The target is a putative peptidoglycan binding protein from Rhodothalassium salexigens.

Target sequence: MPRLATLSAHAKGLALCACLAFVAPSAAGFSDADGRFAVKGAGNMACSEFQETLGEKSVQFGVYAGWVAGYVTGLNQAETETYDLMGWHSVTSLLLAVDAYCSRVEDRPFHQAVGQVVALMGNDRLTAFSPSVTLGEGGEAVSVYAETVRRIKQKLKQRGFYDGAVNTEYDAATSEAIKAVQEQAQLRPTGLPDQPTLTALFLVD

Starting nanobody, numbered sequentially along the chain: EVQLVESGGGLVQAGGSLRLSCVASGIGYRPYYMAWYRQPPGNERDWVATIELFDTYIADSVKGRFTVSRDNAKNTLYLQMNSLEPEDTATYYCWDISNRIWGQGTLVTVSS

Structure prediction before any mutation:
């Protein structure tokens, strides 16, 4: 109590409630004692309602995108050794994976589909801070983590497209190697690591 | 199983227009990442246009003459080709990027 109050008074504007003063922390306190938890906002909507928003940049699509971004942000804060659970995946890429999942199952709450997709996306997380870099210009520009650039170069080298140093610099040789991957995968030959390119590089042999 | 069927090809005079269609079929199929390629006689397939969830991209060689669009209700991808030139003569294919599926192709012949 005094420590929390002292911290709140010092920080000003930090609101802490009695729900923060826990005994014994059991490590695994997810949900209530019966495994129940409240789902907020768009998480309660049906998969089918979400799917109706795809294909147009609308306020309704934005509601689902915002929900997923918030959900992943919460996981990033709660999971140990996790800076970004999504790694190289974009929010839009995650939403398309949720759409694919929703199409294969009986209609269900959006939050359940998101949870399944996040659990299945594998171990691409960043375990430590990485700055972002912007590659390319204008409408072709791509923003990725510097660590993702390093992982791109590592994967390109493993697959025989790249022979240079594995670092965080997106150099001309890296761009040419990406073009070769794009051409082989029948993608736009931009030399930039957009989401379809990263999918072809990291998930498809 | 997902299938892509192109249509709308044919013979057209230089300066003319055609609209190609690519109808996607399959249970639960949503073709959000799609492309058009073309294969001129005796050559390899060349990228023409891509449509993503919200954005479209057109190859420099046809920019300003071709546009790509989608009708989600019909699961149909379109390529509108205007101001056609003899060098646009090719078999045009649609390509599903996510599922890596080609259509069968539709032939476009542009006469001078």
């Amino acid at each position: 109590m005094p420590r929390l109050a002292t911290l709140s008074a010092h920080a000003k504007g930090l609101a802490l409630c009695a729900c923060l003063a826990f005994v014994a922390p059991s490590a695994a306190g997810f949900s209530d004692a019966d495994g129940r938890f409240a789902v907020k906002g768009a998480g309660n909507m049906a998969c089918s309602e979400f799917q109706e928003t795809l294909g147009e940049k609308s306020v309704q699509f934005g509601v689902y995108a915002g929900w997923v971004a918030g959900y992943v942000t919460g996981l990033n804060q709660a999971e140990t050794e996790t800076y970004d659970l999504m790694g190289w995946h974009s929010v839009t890429s995650l939403l398309l994976a949720v759409d694919a999942y929703c199409s294969r199952v009986e209609d269900r709450p959006f939050h359940q589909a998101v949870g399944q997709v996040v659990a299945l996306m594998g171990n691409d997380r960043l375990t430590a801070f990485s700055p972002s870099v912007t590659l390319g210009e204008g409408g072709e520009a791509v923003s990725v983590y510097a660590e993702t650039v390093r992982r791109i170069k590592q994967k390109l080298k493993q697959r025989g497209f790249y022979d240079g140093a594995v670092n965080t610099e997106y150099d001309a040789a890296t761009s040419e190697a990406i073009k070769a991957v794009q051409e082989q995968a029948q993608l736009r030959p931009t030399g930039l690591p957009d989401q379809p390119t990263l999918t072809a590089l990291f998930l498809v042999d | 199983e997902v299938q892509l069927v192109e249509s709308g090809g044919g013979l057209v005079q230089a300066g003319g227009s055609l609209r190609l269609s690519c109808v996607a079929s399959g249970i639960g199929y949503r073709p959000y990442y799609m492309a058009w390629y073309r294969q001129p006689p005796g050559n390899e397939r060349d990228w023409v246009a891509t449509i993503e969830l919200f954005d479209t991209y057109i190859a420099d060689s046809v920019k300003g003459r071709f546009t790509v669009s989608r009708d989600n209700a019909k699961n149909t991808l379109y390529l509108q080709m205007n101001s056609l030139e003899p060098e646009d003569t090719a078999t045009y294919y649609c390509w599903d990027i996510s599922n890596r599926i080609w259509g069968q192709g539709t032939l476009v012949t542009v006469s001078s």

All structures and effects on binding described here are computed, with each outcome reflecting how a modelled interface was judged rather than any measurement.

## Variant 1: E52D+F54G

E52D+F54G in CDR2 is predicted to be severely damaging. In the parent, F54 packs against the target's G55, E56, K57 and F61, while E52 sits near the like-charged target residue D194. Glycine removes the ring and aspartate keeps the charge, but no reliable binding mode emerges, and the two effects cannot be separated.

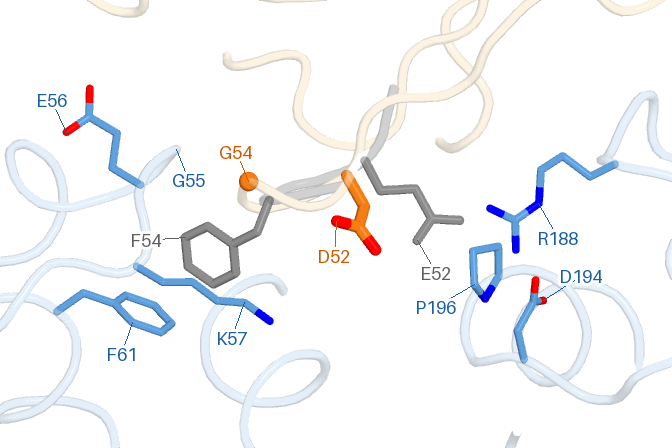
E52D+F54G near target residues G55, E56, K57, F61 and D194, with old side chains gray, new ones orange and the target's residues blue. Here and below, any dashes link polar atoms that lie close in one sampled model; only those that persist from model to model count as bonds in the text.

## Variant 2: I97L

I97L in CDR3 gives a much better predicted binder and becomes the parent. Either side chain touches the target's L187, but the binder's Y33 now leaves target L96, packs on L187 and hydrogen bonds to the R188 backbone. Leucine's different branching may let that tyrosine settle in.

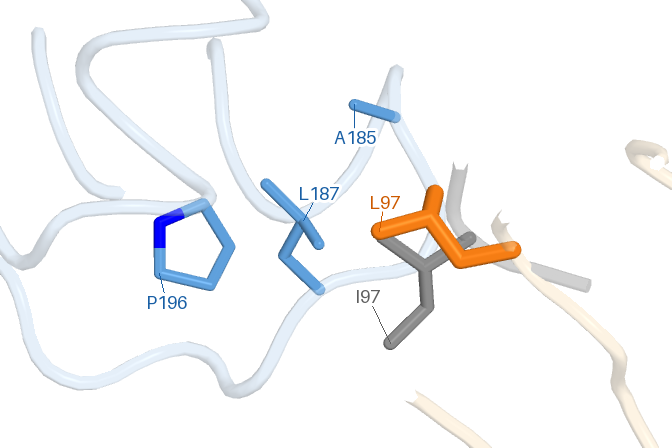
I97L beside target residues A185, L187 and P196.

## Variant 3: E52Q+Y57R

The calculation strongly disfavors E52Q+Y57R. Glutamine removes the charge near target D194, while arginine puts a positive charge where Y57 lay against the target's R188. Repulsion there is plausible, but the complex is too uncertain to show which substitution is responsible.

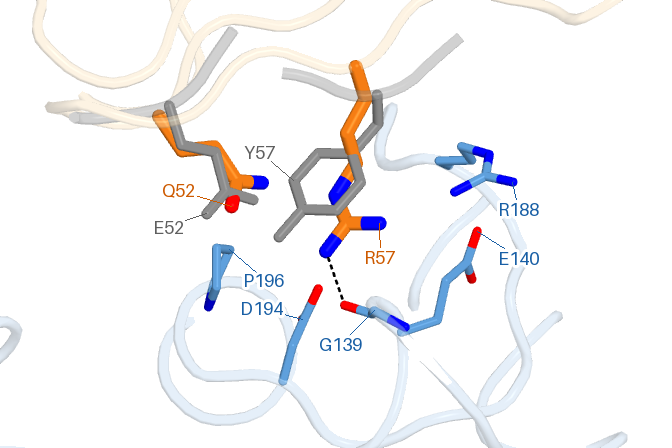
E52Q+Y57R near target residues E140, R188 and D194.

## Variant 4: R100Y

R100Y in CDR3 makes a far poorer predicted binder. The arginine only grazes the target's V204, and the tyrosine variant cannot be placed with confidence. So light a contact does not explain the loss.

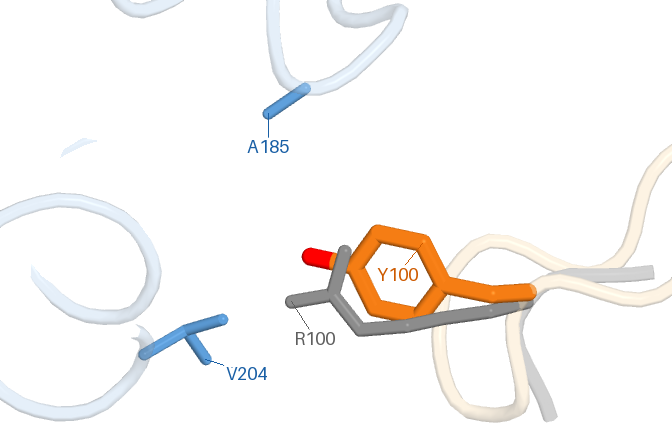
R100Y near target residues A185 and V204.

## Variant 5: R30Y+Y32V

R30Y+Y32V in CDR1 is predicted to be very damaging. The parent's R30 forms a salt bridge with target D99 and a hydrogen bond with S103, while Y32 packs on the target's L54, L96 and D99 and hydrogen bonds to D99. The pair removes both polar partners of that aspartate, which may be why no dependable complex results.

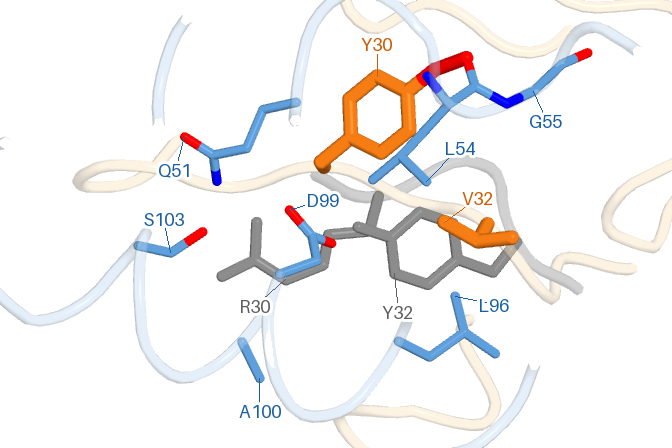
R30Y+Y32V near target residues L54, L96, D99 and S103.

## Variant 6: Y33F+Y57F

Y33F+Y57F, which removes two hydroxyls, is heavily disfavored by the calculation. F57 still lies on the target's R188 and also touches E140. F33, however, loses the hydrogen bond to the R188 backbone and moves from target L187 and P196 to L96, while the binder's Y32 lets go of target D99. Position 33 is the likelier cause, though it is not isolated here.

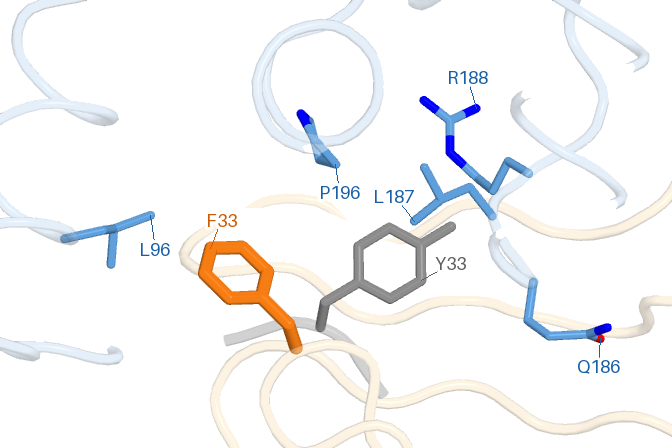
Y33F among target residues L96, L187, R188 and P196.

## Variant 7: E52Y

E52Y is predicted to be advantageous and is carried forward. A glutamate close to the target's D194 gives way to a ring that packs on L96 and P196, probably trading repulsion for hydrophobic contact. Elsewhere, the binder's N72 gains a hydrogen bond to the target's G55 backbone, and Y32 loses its hold on target D99.

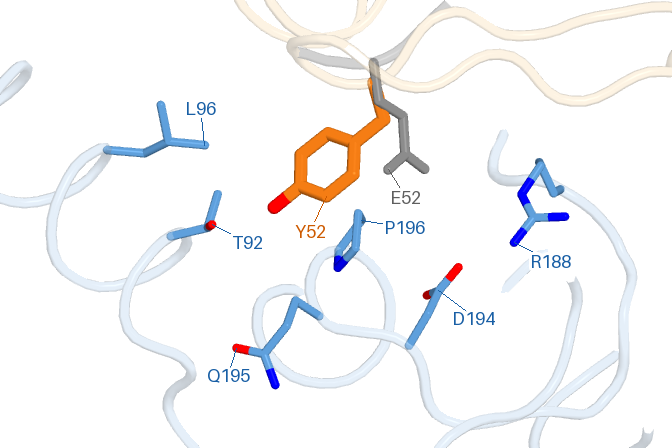
E52Y near target residues L96, D194 and P196.

## Variant 8: Y52H

With Y52H, the design is a much poorer predicted binder, and tyrosine stays. Histidine keeps the contact with target P196 but loses L96. Its smaller, more polar ring seems unable to bridge the two hydrophobic residues.

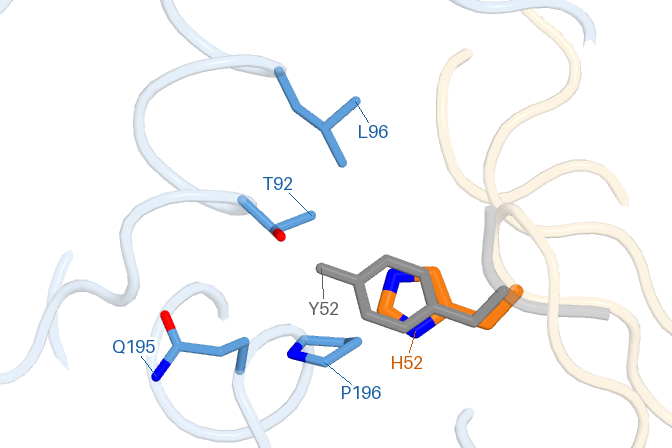
Y52H beside target residues L96 and P196.

## Variant 9: G28K+S98Y

G28K+S98Y is predicted to be tolerated, with no clear gain, so the parent is retained. Neither original residue has a persistent target contact. K28 in CDR1 makes none either, and Y98 in CDR3 only brushes the target's L96. The binder's Y32 picks up contacts with target L54 and D99, to no evident benefit.

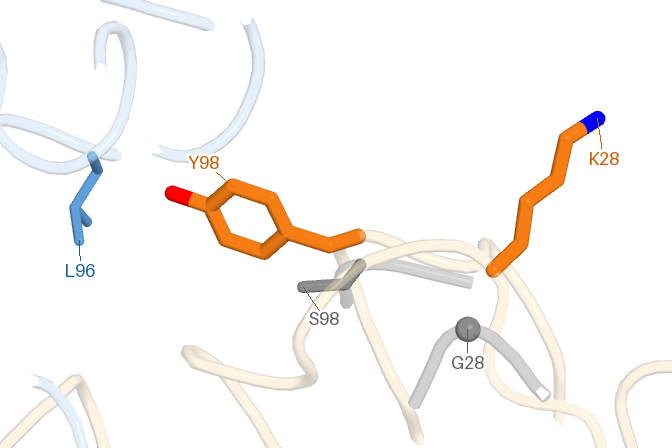
G28K+S98Y, with target residue L96.

## Variant 10: R30S

The calculation disfavors R30S. Arginine makes a salt bridge with the target's D99, which the short, neutral serine scarcely reaches. Losing that charge pair is the simplest explanation.

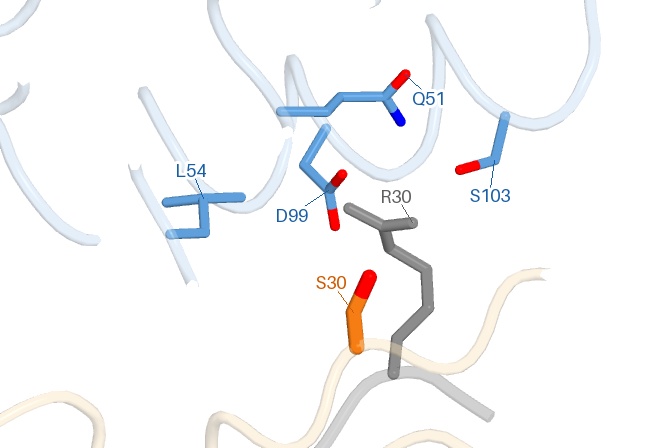
R30S near target residues D99 and S103.

## Variant 11: Y33T+Y57F

Y33T+Y57F is predicted to be highly damaging. Threonine makes no lasting contact where Y33 packed on the target's L187 and P196 and bonded to the R188 backbone. F57 keeps its contact with R188 but loses target E140. The larger structural loss is again at position 33, although both substitutions may contribute.

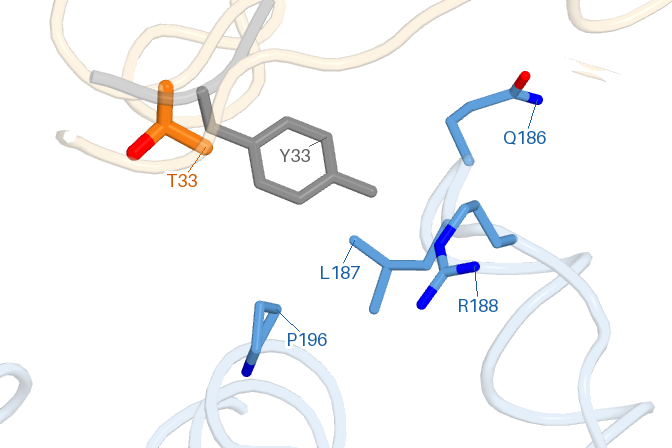
Y33T near target residues L187, R188 and P196.

## Variant 12: Y57S

Y57S yields a far poorer predicted binder. Tyrosine packs on the target's E140 and R188, whereas serine touches only R188, to which it also hydrogen bonds. The new bond apparently cannot replace a broad aromatic face against the arginine.

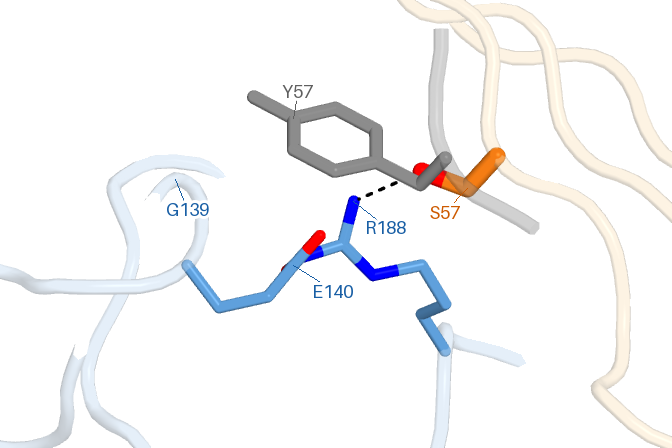
Y57S beside target residues E140 and R188.

## Variant 13: G28K+Y29L

G28K+Y29L is favored by the calculation and becomes the parent. Neither CDR1 position holds a steady target contact before or after, so the effect is presumably indirect, perhaps through loop shape. The binder's P31 now packs on target L54 and its L53 on target L96, while binder residues N72 and L97 lose their contacts with G55 and L187. G28K brought no gain alongside S98Y, but neither substitution has been tested alone.

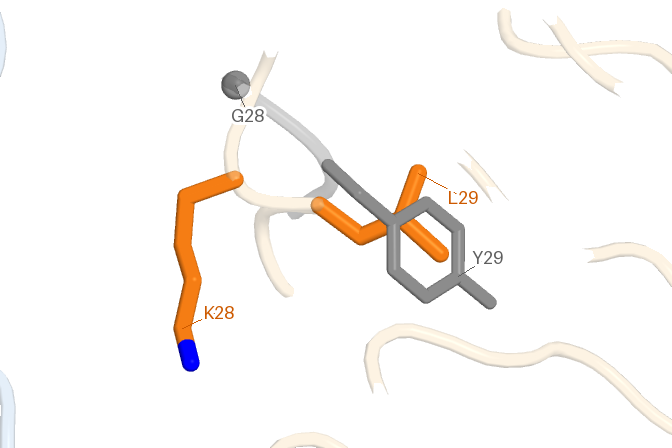
G28K+Y29L, with no target residue close enough to be drawn.

## Variant 14: T50S+Y57M

T50S+Y57M in CDR2 is predicted to be damaging. The parent's Y57 packs on target R188, and T50 touches it lightly. Serine loses that touch and methionine lies against target E140 instead, so the cost may come from both positions releasing the arginine.

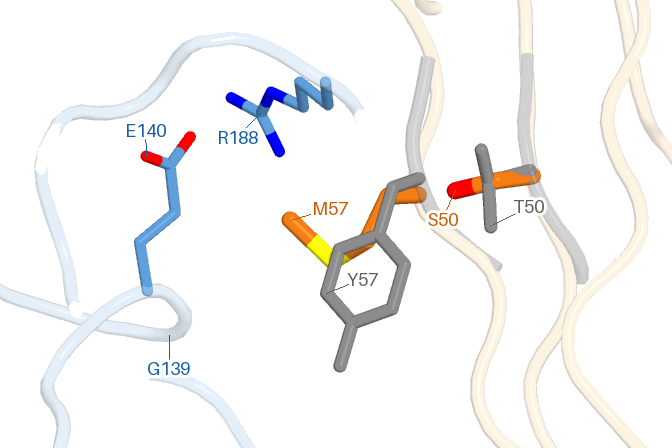
T50S+Y57M near target residues E140 and R188.

## Variant 15: F54D

F54D is strongly disfavored by the calculation. The binder's phenylalanine spans target L54, E56, K57 and F61. Aspartate keeps only K57, adding a hydrogen bond to its backbone, and the neighboring binder residue L53 loses F61 as well. A small, charged group seems ill suited to this largely hydrophobic patch.

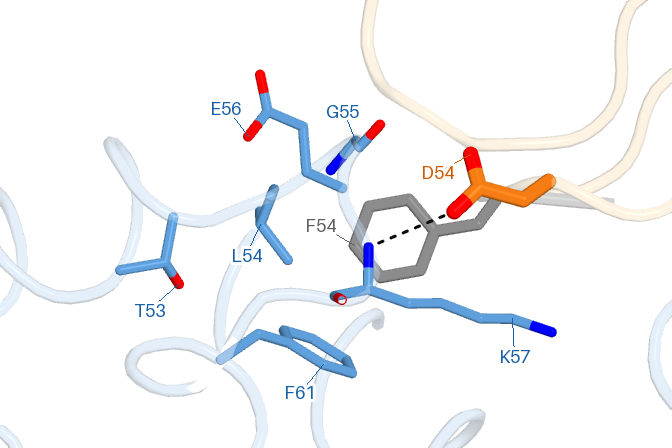
F54D among target residues L54, E56, K57 and F61.

## Variant 16: Y33E

Y33E is a poorer predicted binder than the parent. Glutamate makes only glancing contact with the target's L187 and P196 and loses the hydrogen bond to the R188 backbone. Every replacement tried here loses both the bond and firm packing on those two residues, suggesting that the site needs ring and hydroxyl together.

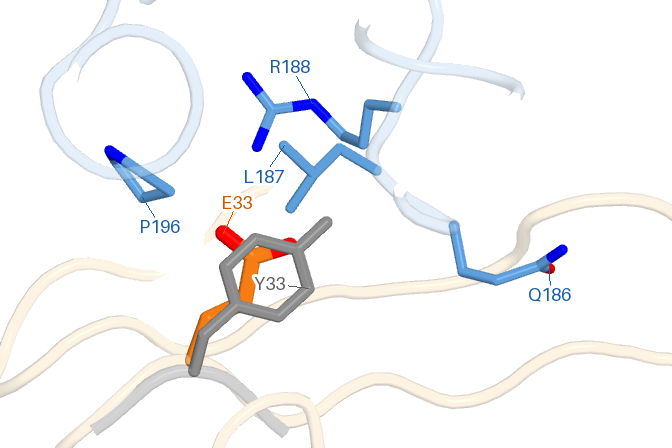
Y33E near target residues L187, R188 and P196.

## Variant 17: Y57F

Y57F alone is predicted to be tolerated, but offers no advantage and is not kept. Phenylalanine packs on the target's R188 just as tyrosine does, so the hydroxyl appears dispensable. This points to position 33 as the main source of the losses in variants 6 and 11, although those had different parents.

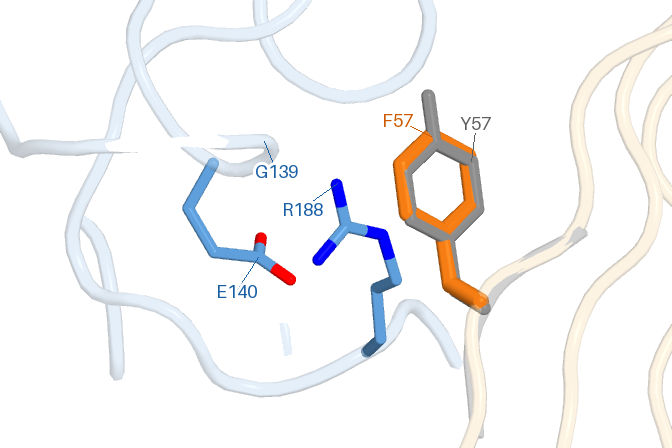
Y57F beside target residues E140 and R188.

## Variant 18: Y32L

The calculation disfavors Y32L. Both side chains pack on the target's L96, and the binder's L97 even regains target L187, so the contacts do not account for the result. The tyrosine may offer a broader surface or help shape CDR1.

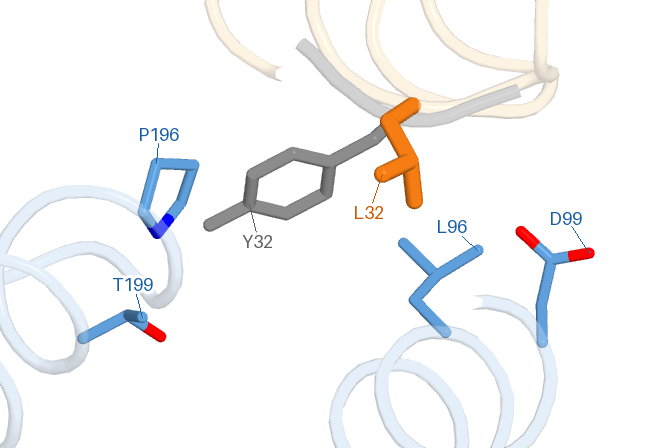
Y32L near target residues L96, D99 and P196.

## The final design and the target's preferences

The best design is variant 13, carrying G28K+Y29L+E52Y+I97L. It is a far better predicted binder than the starting nanobody, and its interface is modelled with confidence.

Final sequence: EVQLVESGGGLVQAGGSLRLSCVASGIKLRPYYMAWYRQPPGNERDWVATIYLFDTYIADSVKGRFTVSRDNAKNTLYLQMNSLEPEDTATYYCWDLSNRIWGQGTLVTVSS

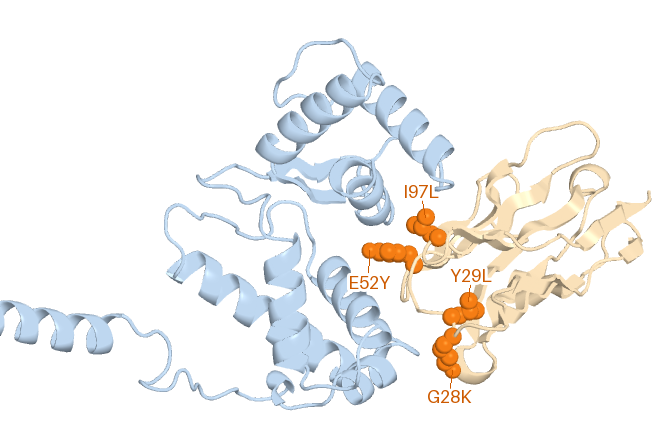
The whole final complex, with the target pale blue, the binder pale orange and the side chains that differ from the start as orange spheres.

The predictions favor a largely aromatic binding face. The binder's Y33 packs on target L187 and P196 and bonds to the R188 backbone, apparently helped by leucine at binder position 97. Tyrosine at 52 bridges target L96 and P196, and tyrosine is preferred to leucine at 32, also against L96. Position 57 takes either tyrosine or phenylalanine against target R188. The binder's F54 covers the patch around target L54 and F61, supported by the adjacent binder residue L53. Framework residues Y37, W95 and W102 engage target Q186, and W47 lies on target R188 and P189, though none of these was varied.

The predictions also favor the K28 and L29 pair and keeping the binder's R30 and R100, for less certain reasons. R100 had little contact when tested, and in the final model R30 lies on target A100, near the like-charged R104, without its earlier salt bridge. What they disfavor most consistently is an acidic, small or more polar side chain in place of the rings at 33, 52, 54 and 57, even when it brings a new hydrogen bond.